Client: The target is bacterial tubulin-specific chaperone A.

Target sequence: MTISDRYREITREVRAFVTGLGEGEEGAENRRFREAGKALATLDELREAVGDIPRIKLESSLTPVLLKAHQKLDQARLLFEEAGEEDRAAKAWELEQKIYRLLNDL

Starting nanobody, numbered sequentially along the chain like the target: EVQLVESGGGLVQPGRSLTLSCAASGFTSNNYLMGWYRQAPGKQRELVAAIVRRGSTPADSVKGRFTISRDNAKNSIYLQMNSLRPEDTALYYCARMELGSSPGGKTVWGQGTQVTVSS

The predicted pose of the binder on its target:
């Protein structure tokens, strides 16, 4: 599986997570949901273009985006923990781990 | 044992600079995603800057003012904070992201170092 395939897969998983958050009364008003949404928005900036990035440029192109997405998911995780939403915090943590593994493999 | 020890905090005037240090022991910091977090009174802990072996990025709120760096010979990471503002007042933590597949994996935290920016 290529780096760009893994990036797109992570983006799809983050999208599924964020989409699952937006149907409650806590939608866009809740900071924990907004921070998760910012992670998705960050990843989406490169989703369409990532397959066209030359291999030699992948590390420099993806590192800042992946770190920022990790930042937003980690903020959301901490907020989910505070709100007592342990399943959502655990899912955010799982997604952070996938981003971290991709960062290590660049 | 795995430990992170922060230092370099203090009371400073707006517009001044500080450098925070985080000495890591019990593991090689270059092999991990490391970061600086902060928590102001009444606010949630937030990431300020992160670093991996191959690059770093600051949070948007501090971009252009704060820089994270690493010294592998000293197994340490640093946060250079310039143009400090009162809203930067917080307890600053060094953190190591834990690698693992289990939900609820653990970030390793330092004890924190206080930065207070006031006139």
């Amino acid at each position: 599986m290529t780096i760009s395939d893994r990036y797109r897969e992570i983006t799809r998983e983050v999208r599924a997570f964020v989409t699952g958050l937006g149907e409650g009364e806590e939608g866009a008003e809740n900071r924990r949901f907004r921070e998760a949404g910012k992670a998705l928005a960050t990843l989406d900036e490169l989703r369409e273009a990532v397959g066209d990035i030359p291999r030699i440029k992948l590390e420099s192109s993806l590192t800042p985006v992946l770190l920022k997405a990790h930042q937003k998911l980690d903020q959301a995780r901490l907020l989910f923990e505070e709100a007592g939403e342990e399943d959502r915090a655990a899912k955010a943590w799982e997604l952070e781990q996938k981003i971290y593994r991709l960062l290590n493999d660049l | 044992e795995v430990q992170l020890v922060e230092s370099g905090g203090g009371l400073v005037q707006p517009g001044r600079s500080l450098t925070l240090s985080c000495a890591a022991s019990g593991f090689t910091s270059n092999n991990y995603l490391m970061g600086w977090y902060r928590q102001a009174p009444g606010k949630q802990r937030e990431l300020v800057a992160a670093i991996v072996r191959r690059g770093s990025t600051p949070a948007d709120s501090v971009k252009g003012r704060f820089t994270i760096s690493r010294d592998n010979a000293k197994n340490s990471i640093y946060l250079q904070m310039n143009s400090l503002r009162p809203e930067d007042t917080a307890l600053y933590y060094c953190a190591r992201m834990e690698l693992g597949s289990s939900p609820g994996g653990k970030t390793v935290w330092g004890q924190g170092t206080q930065v207070t920016v006031s006139s």

Consultant: All the structures and binding outcomes here are computed predictions, and none is an experimental measurement.

Client: The first trial is Leu33Phe, in the binder's CDR1. How does it fare?

Consultant: It is predicted to be tolerated, with no real gain, so the starting design remains the current lead. Leu33 rests against target His70 and Tyr100, with a backbone hydrogen bond to Tyr100. Phenylalanine keeps these and also reaches target Leu67 and Leu103, while binder Gly100 loses its bond to target Arg101. There seems to be room for a ring, but little reward.

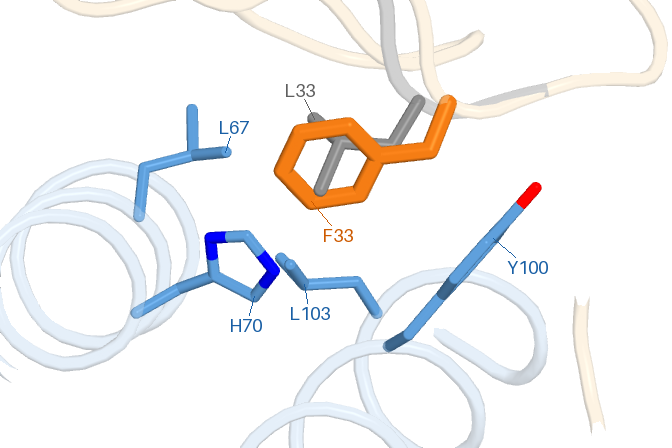
Leu33Phe, with the old side chain in gray, the new one in orange, and target Leu67, His70, Tyr100 and Leu103 in blue. Dashes in these pictures mark polar contacts in a single prediction; a bond that most other predictions lack is treated as absent in the text.

Client: What about Arg54Ser, in CDR2?

Consultant: That substitution is predicted to be advantageous, and it is carried forward. Arginine forms a salt bridge with target Glu59 and a hydrogen bond to the backbone of Leu106. Serine gives up both, still touches Glu59, and hydrogen bonds to target Thr63. A small polar residue may fit beside this helix more easily than a long charged one.

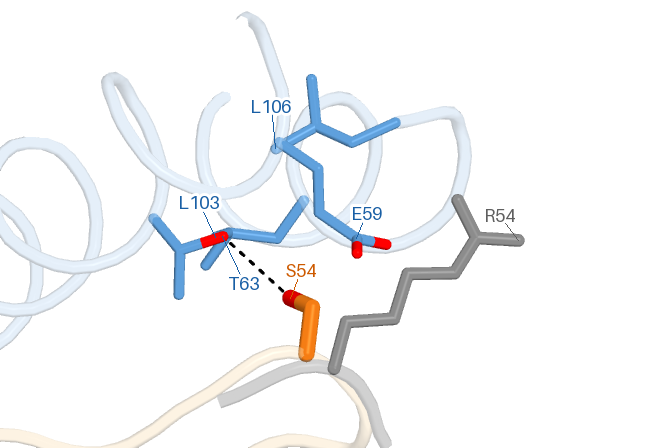
Arg54Ser beside target Glu59, Thr63, Leu103 and Leu106.

Client: And Ser101Leu together with Ser102Phe, in CDR3?

Consultant: The pair is predicted to be damaging, so both serines stay. They only graze the target around Trp93. Leu101 finds no lasting contact, Phe102 remains marginal, and binder Gly100 loses its backbone hydrogen bond to target Gln97. The loop probably gains hydrophobic surface without burying it, though neither substitution can be blamed alone.

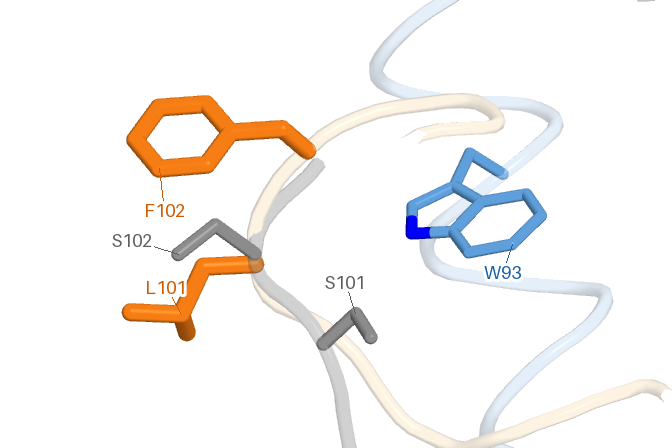
Ser101Leu and Ser102Phe with target Trp93.

Client: How does Ser56Thr do in CDR2?

Consultant: Predicted binding is essentially unchanged, and the current lead stands. Either residue just brushes target Leu67. Nearby, binder Arg53 gains a salt bridge to target Glu59 and a bond to the backbone of Leu103, while binder Ser54 lets go of Glu59 and Thr63. These shifts may cancel out.

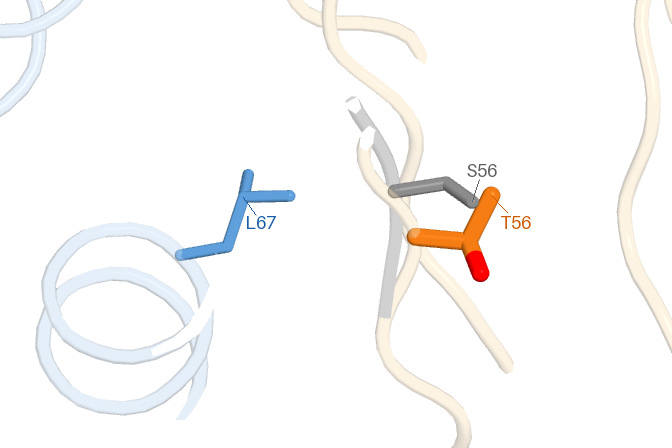
Ser56Thr next to target Leu67.

Client: Back in CDR1, what does Leu33Ile do?

Consultant: It is predicted to be damaging, and leucine is retained. In the current lead, Leu33 lies against target Leu67, His70 and Tyr100. The isoleucine variant cannot be placed reliably on the target, so there are no new contacts to interpret. Since phenylalanine is tolerated, branching close to the backbone may be the problem, but that is conjecture.

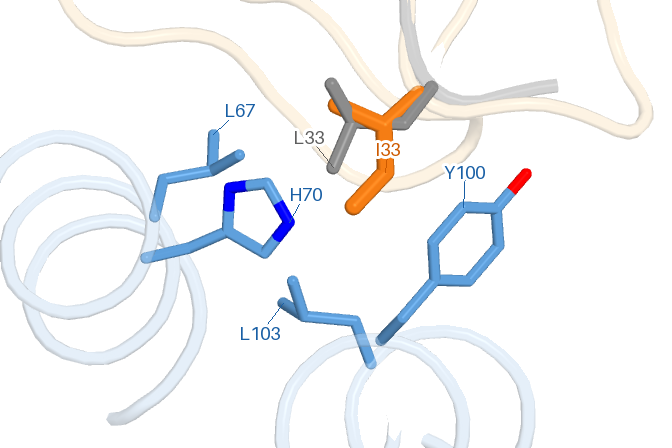
Leu33Ile with target Leu67, His70, Tyr100 and Leu103.

Client: Suppose Arg53Met in CDR2 is combined with Glu98Tyr in CDR3?

Consultant: This is predicted to be severely damaging, and neither is kept. Beforehand, binder Arg53 lightly touches target Asn104, and Glu98 makes a backbone hydrogen bond to target Gln97. The variant has no trustworthy bound arrangement, so contacts cannot explain the drop. Two charges disappear at once, and their effects cannot be separated.

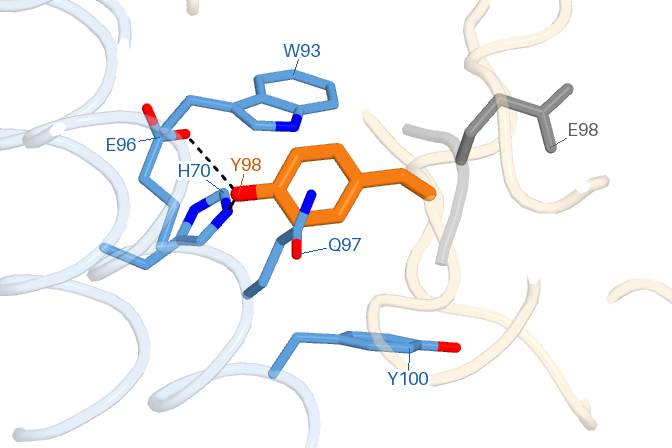
Glu98Tyr with target His70, Trp93, Glu96, Gln97 and Tyr100.

Client: What happens with Met97Phe, in CDR3?

Consultant: Phenylalanine is predicted to be advantageous here and joins the current lead. Methionine lies against target Tyr100 and bonds to it through the backbone. Phenylalanine preserves both interactions and adds contact with target His70. A rigid, flat ring plausibly fills the space by these aromatic residues better than a flexible chain.

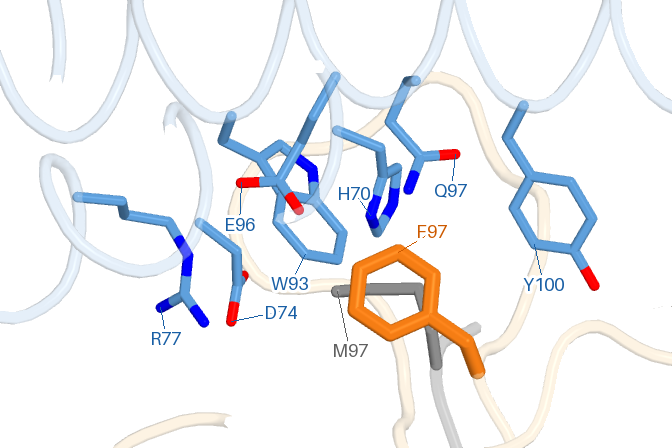
Met97Phe among target residues including His70, Asp74, Trp93 and Tyr100.

Client: What of Phe97Trp with Leu99Val, in the same loop?

Consultant: Together they are predicted to be damaging, so Phe97 and Leu99 remain. Tryptophan reaches further, touching target Trp93, Glu96 and Gln97 and hydrogen bonding to Glu96, but the backbone bond to Tyr100 goes. Valine keeps leucine's contact with target Tyr100 and loses the one with Arg101. Either loss might matter, and a wider footprint at position 97 does not rescue the pair.

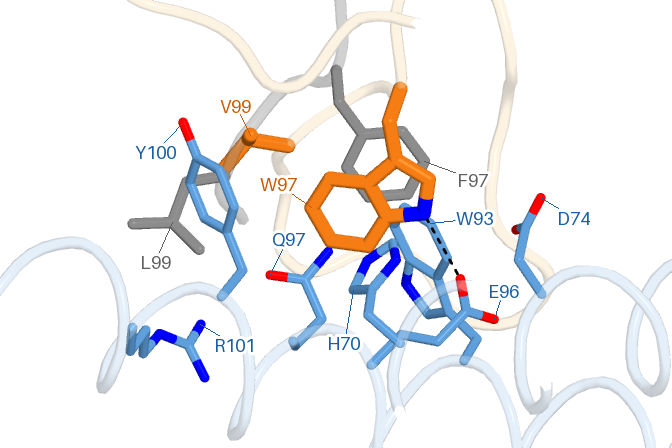
Phe97Trp and Leu99Val with target His70, Trp93, Glu96, Tyr100 and Arg101.

Client: How about Ser54Leu, in CDR2?

Consultant: The prediction is that it is damaging, and serine stays. Serine touches target Glu59 and Thr63 and hydrogen bonds to the latter, whereas leucine holds only the Glu59 contact. A bulky hydrocarbon seems poorly suited to this polar patch, which fits the earlier preference for serine over arginine.

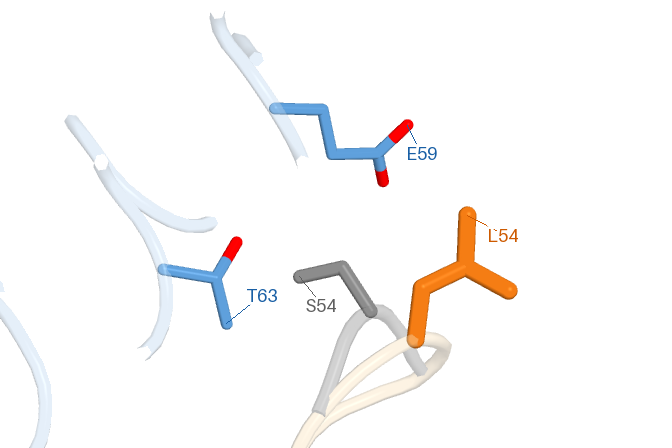
Ser54Leu beside target Glu59 and Thr63.

Client: And Gly55Ser, one position along?

Consultant: It is predicted to be tolerated, without enough difference to replace the current lead. Glycine skims target Thr63 and Leu67, and serine settles more firmly against Thr63. However, binder Ser54 loses its hold on Glu59 and Thr63, and binder Leu33 parts from Leu67. It looks like an even trade.

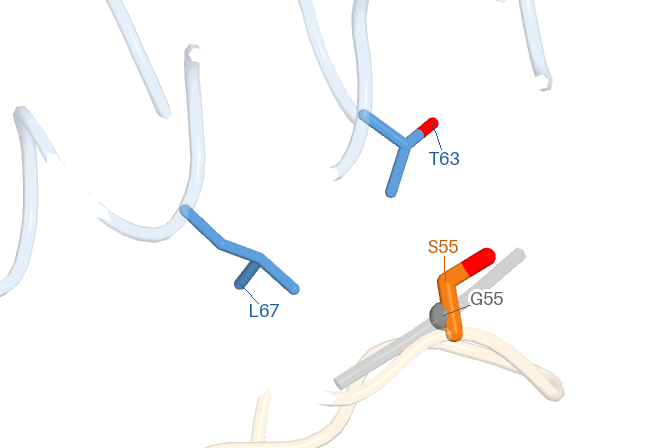
Gly55Ser with target Thr63 and Leu67.

Client: What comes of Val52Thr plus Ser54Arg, both in CDR2?

Consultant: That combination is predicted to be damaging and is dropped. Valine sits against target Leu67, while the similarly shaped but polar threonine hardly meets it. Binder Leu33 loses Leu67 too. Arginine restores the salt bridge to target Glu59 but lacks serine's hydrogen bond to Thr63. Arginine has already fared worse than serine here, so threonine's share is uncertain.

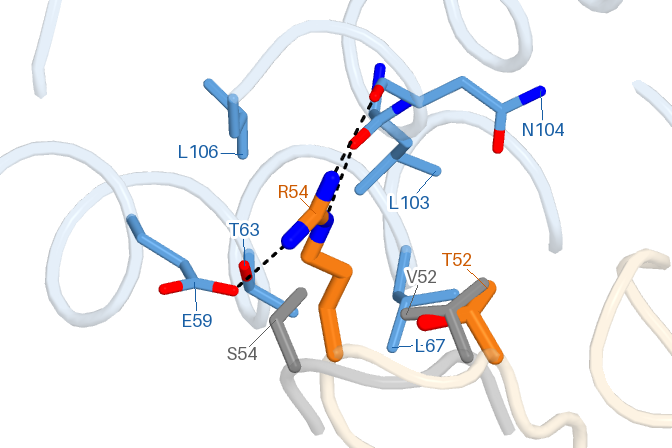
Val52Thr and Ser54Arg with target residues including Glu59, Thr63, Leu67 and Leu103.

Client: What does Val52Ile do?

Consultant: This one is predicted to be advantageous, and it is adopted. Valine contacts only target Leu67, whereas isoleucine spans Leu67, Tyr100 and Leu103, so the extra carbon probably fills out a hydrophobic patch. Binder Arg53 also gains a bond to the Leu103 backbone, and framework Tyr37 meets target Asp74. Binder Ser54 loses its bond to Thr63, suggesting that its small size matters more than that bond.

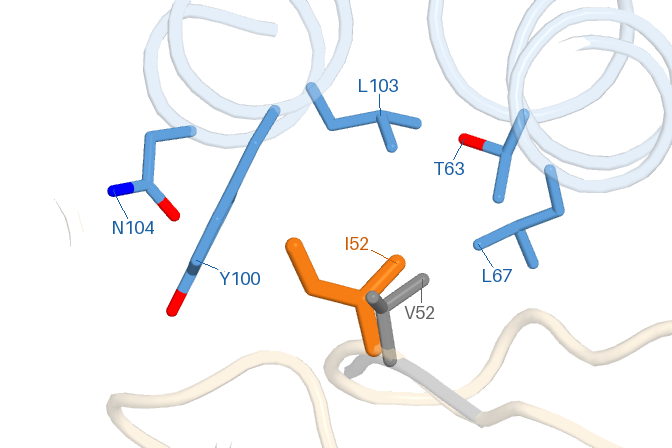
Val52Ile with target Thr63, Leu67, Tyr100, Leu103 and Asn104.

Client: How do Ser102Gly and Thr107Val fare together in CDR3?

Consultant: They are predicted to be advantageous, and both enter the current lead. Neither original residue has a steady partner on the target, nor does Gly102, but Val107 leans on target Trp93. Binder Phe97 now meets Trp93 too, and Gly100 regains its backbone bond to target Arg101. Valine may help by covering the indole ring, and glycine by letting the loop bend, but the trial does not separate them.

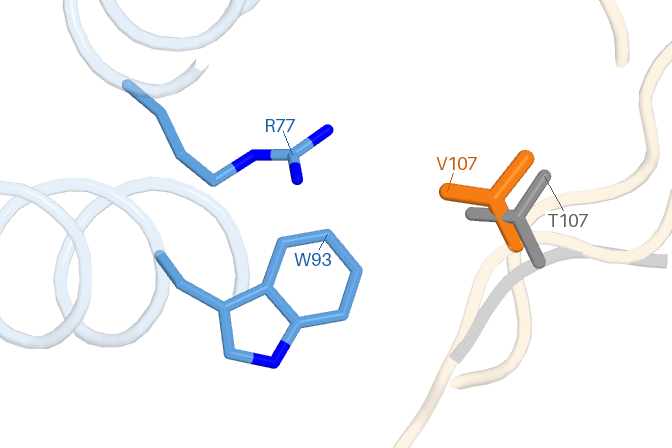
Thr107Val beside target Arg77 and Trp93.

Client: What about Phe97Tyr, also in CDR3?

Consultant: Tyrosine is predicted to be damaging, so phenylalanine stays. The ring keeps its contacts with target His70, Trp93 and Tyr100, and the new side chain hydrogen bonds to Asp74. Meanwhile, binder Leu47 loses Asp74, and a backbone bond to target Gln97 passes from binder Gly104 to Gly100. The contacts give no clear explanation. Perhaps removing water from the hydroxyl costs more than its new bond returns.

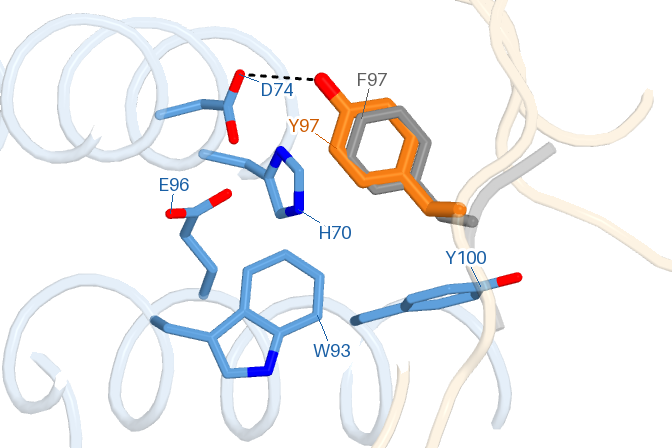
Phe97Tyr with target His70, Asp74, Trp93, Glu96 and Tyr100.

Client: And Pro103Thr, further along that loop?

Consultant: It is predicted to be neutral and is not carried forward. Proline makes only glancing contact with target Trp93. Threonine forms a backbone hydrogen bond to it, while binder Leu47 loses contact with target Asp74. The loop does not appear to depend on proline's rigidity.

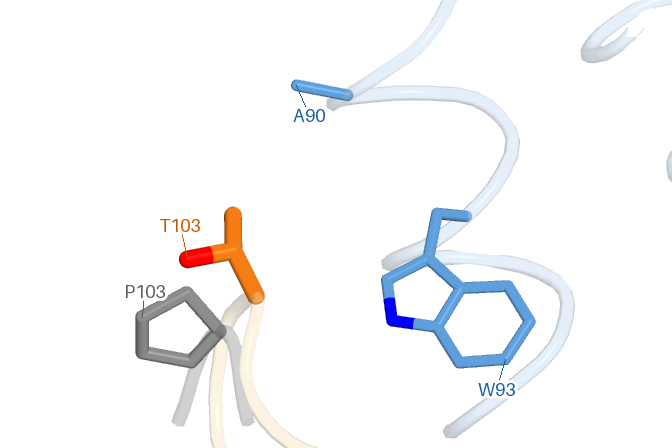
Pro103Thr near target Ala90 and Trp93.

Client: What happens when Gly55Ser is paired with Pro58Tyr in CDR2?

Consultant: The pair is predicted to be advantageous, and both are kept. Ser55 rests on target Thr63, which glycine only skims. Tyr58, like proline, brushes target Gln71, and it also grazes Lys72. Binder Arg53 gains contact with target Glu59 and a hydrogen bond to Thr63, and binder Thr57 reaches Lys68, although Ile52 loses target Tyr100. The benefit may come from the loop resettling. Gly55Ser alone is neutral in an earlier design, which hints at a role for tyrosine or the combination.

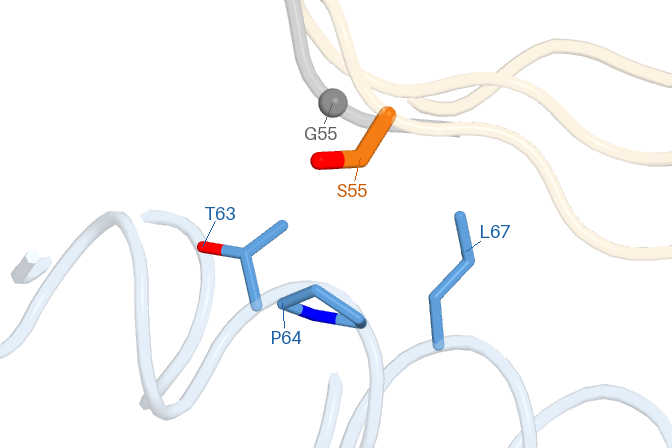
Gly55Ser with target Thr63, Pro64 and Leu67.

Client: Which design comes out best overall?

Consultant: The one carrying Val52Ile, Arg54Ser, Gly55Ser, Pro58Tyr, Met97Phe, Ser102Gly and Thr107Val. It is predicted to bind far better than the starting nanobody, and its interface is modelled with confidence.

Its sequence is: EVQLVESGGGLVQPGRSLTLSCAASGFTSNNYLMGWYRQAPGKQRELVAAIIRSSSTYADSVKGRFTISRDNAKNSIYLQMNSLRPEDTALYYCARFELGSGPGGKVVWGQGTQVTVSS

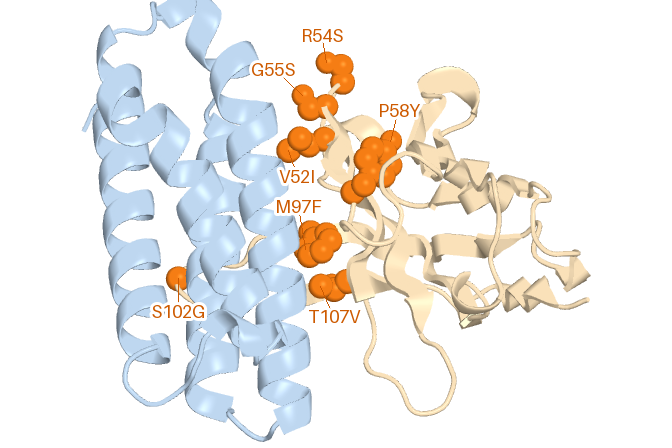
The whole final complex, with the target in pale blue, the binder in pale orange, and side chains that differ from the start as orange spheres.

Client: So what does this target want from a binder?

Consultant: The predictions favor well-fitted hydrophobic side chains across the helical face formed by target Leu67, His70, Trp93, Tyr100 and Leu103. On the binder, that means leucine or phenylalanine at 33, isoleucine at 52 and phenylalanine at 97, with Leu99 retained and Val107 accompanied by Gly102.

At the polar edge around target Glu59 and Thr63, they favor a small serine at binder position 54 and the Ser55 and Tyr58 pair, with Arg53 supplying the salt bridge. The CDR3 backbone bonds to target Gln97, Tyr100 and Arg101. The framework contributes too, with Tyr37 and Leu47 against target Asp74, and Asp60 pairing with target Lys38 and Lys72, though no trial varies those positions.

The predictions disfavor isoleucine at 33, arginine or leucine at 54, and tyrosine at 97. As pairs, they also disfavor large hydrophobic residues at 101 and 102, Phe97Trp with Leu99Val, and especially Arg53Met with Glu98Tyr. On this surface, an extra hydrogen bond or salt bridge appears to be a less dependable guide than side-chain size and shape.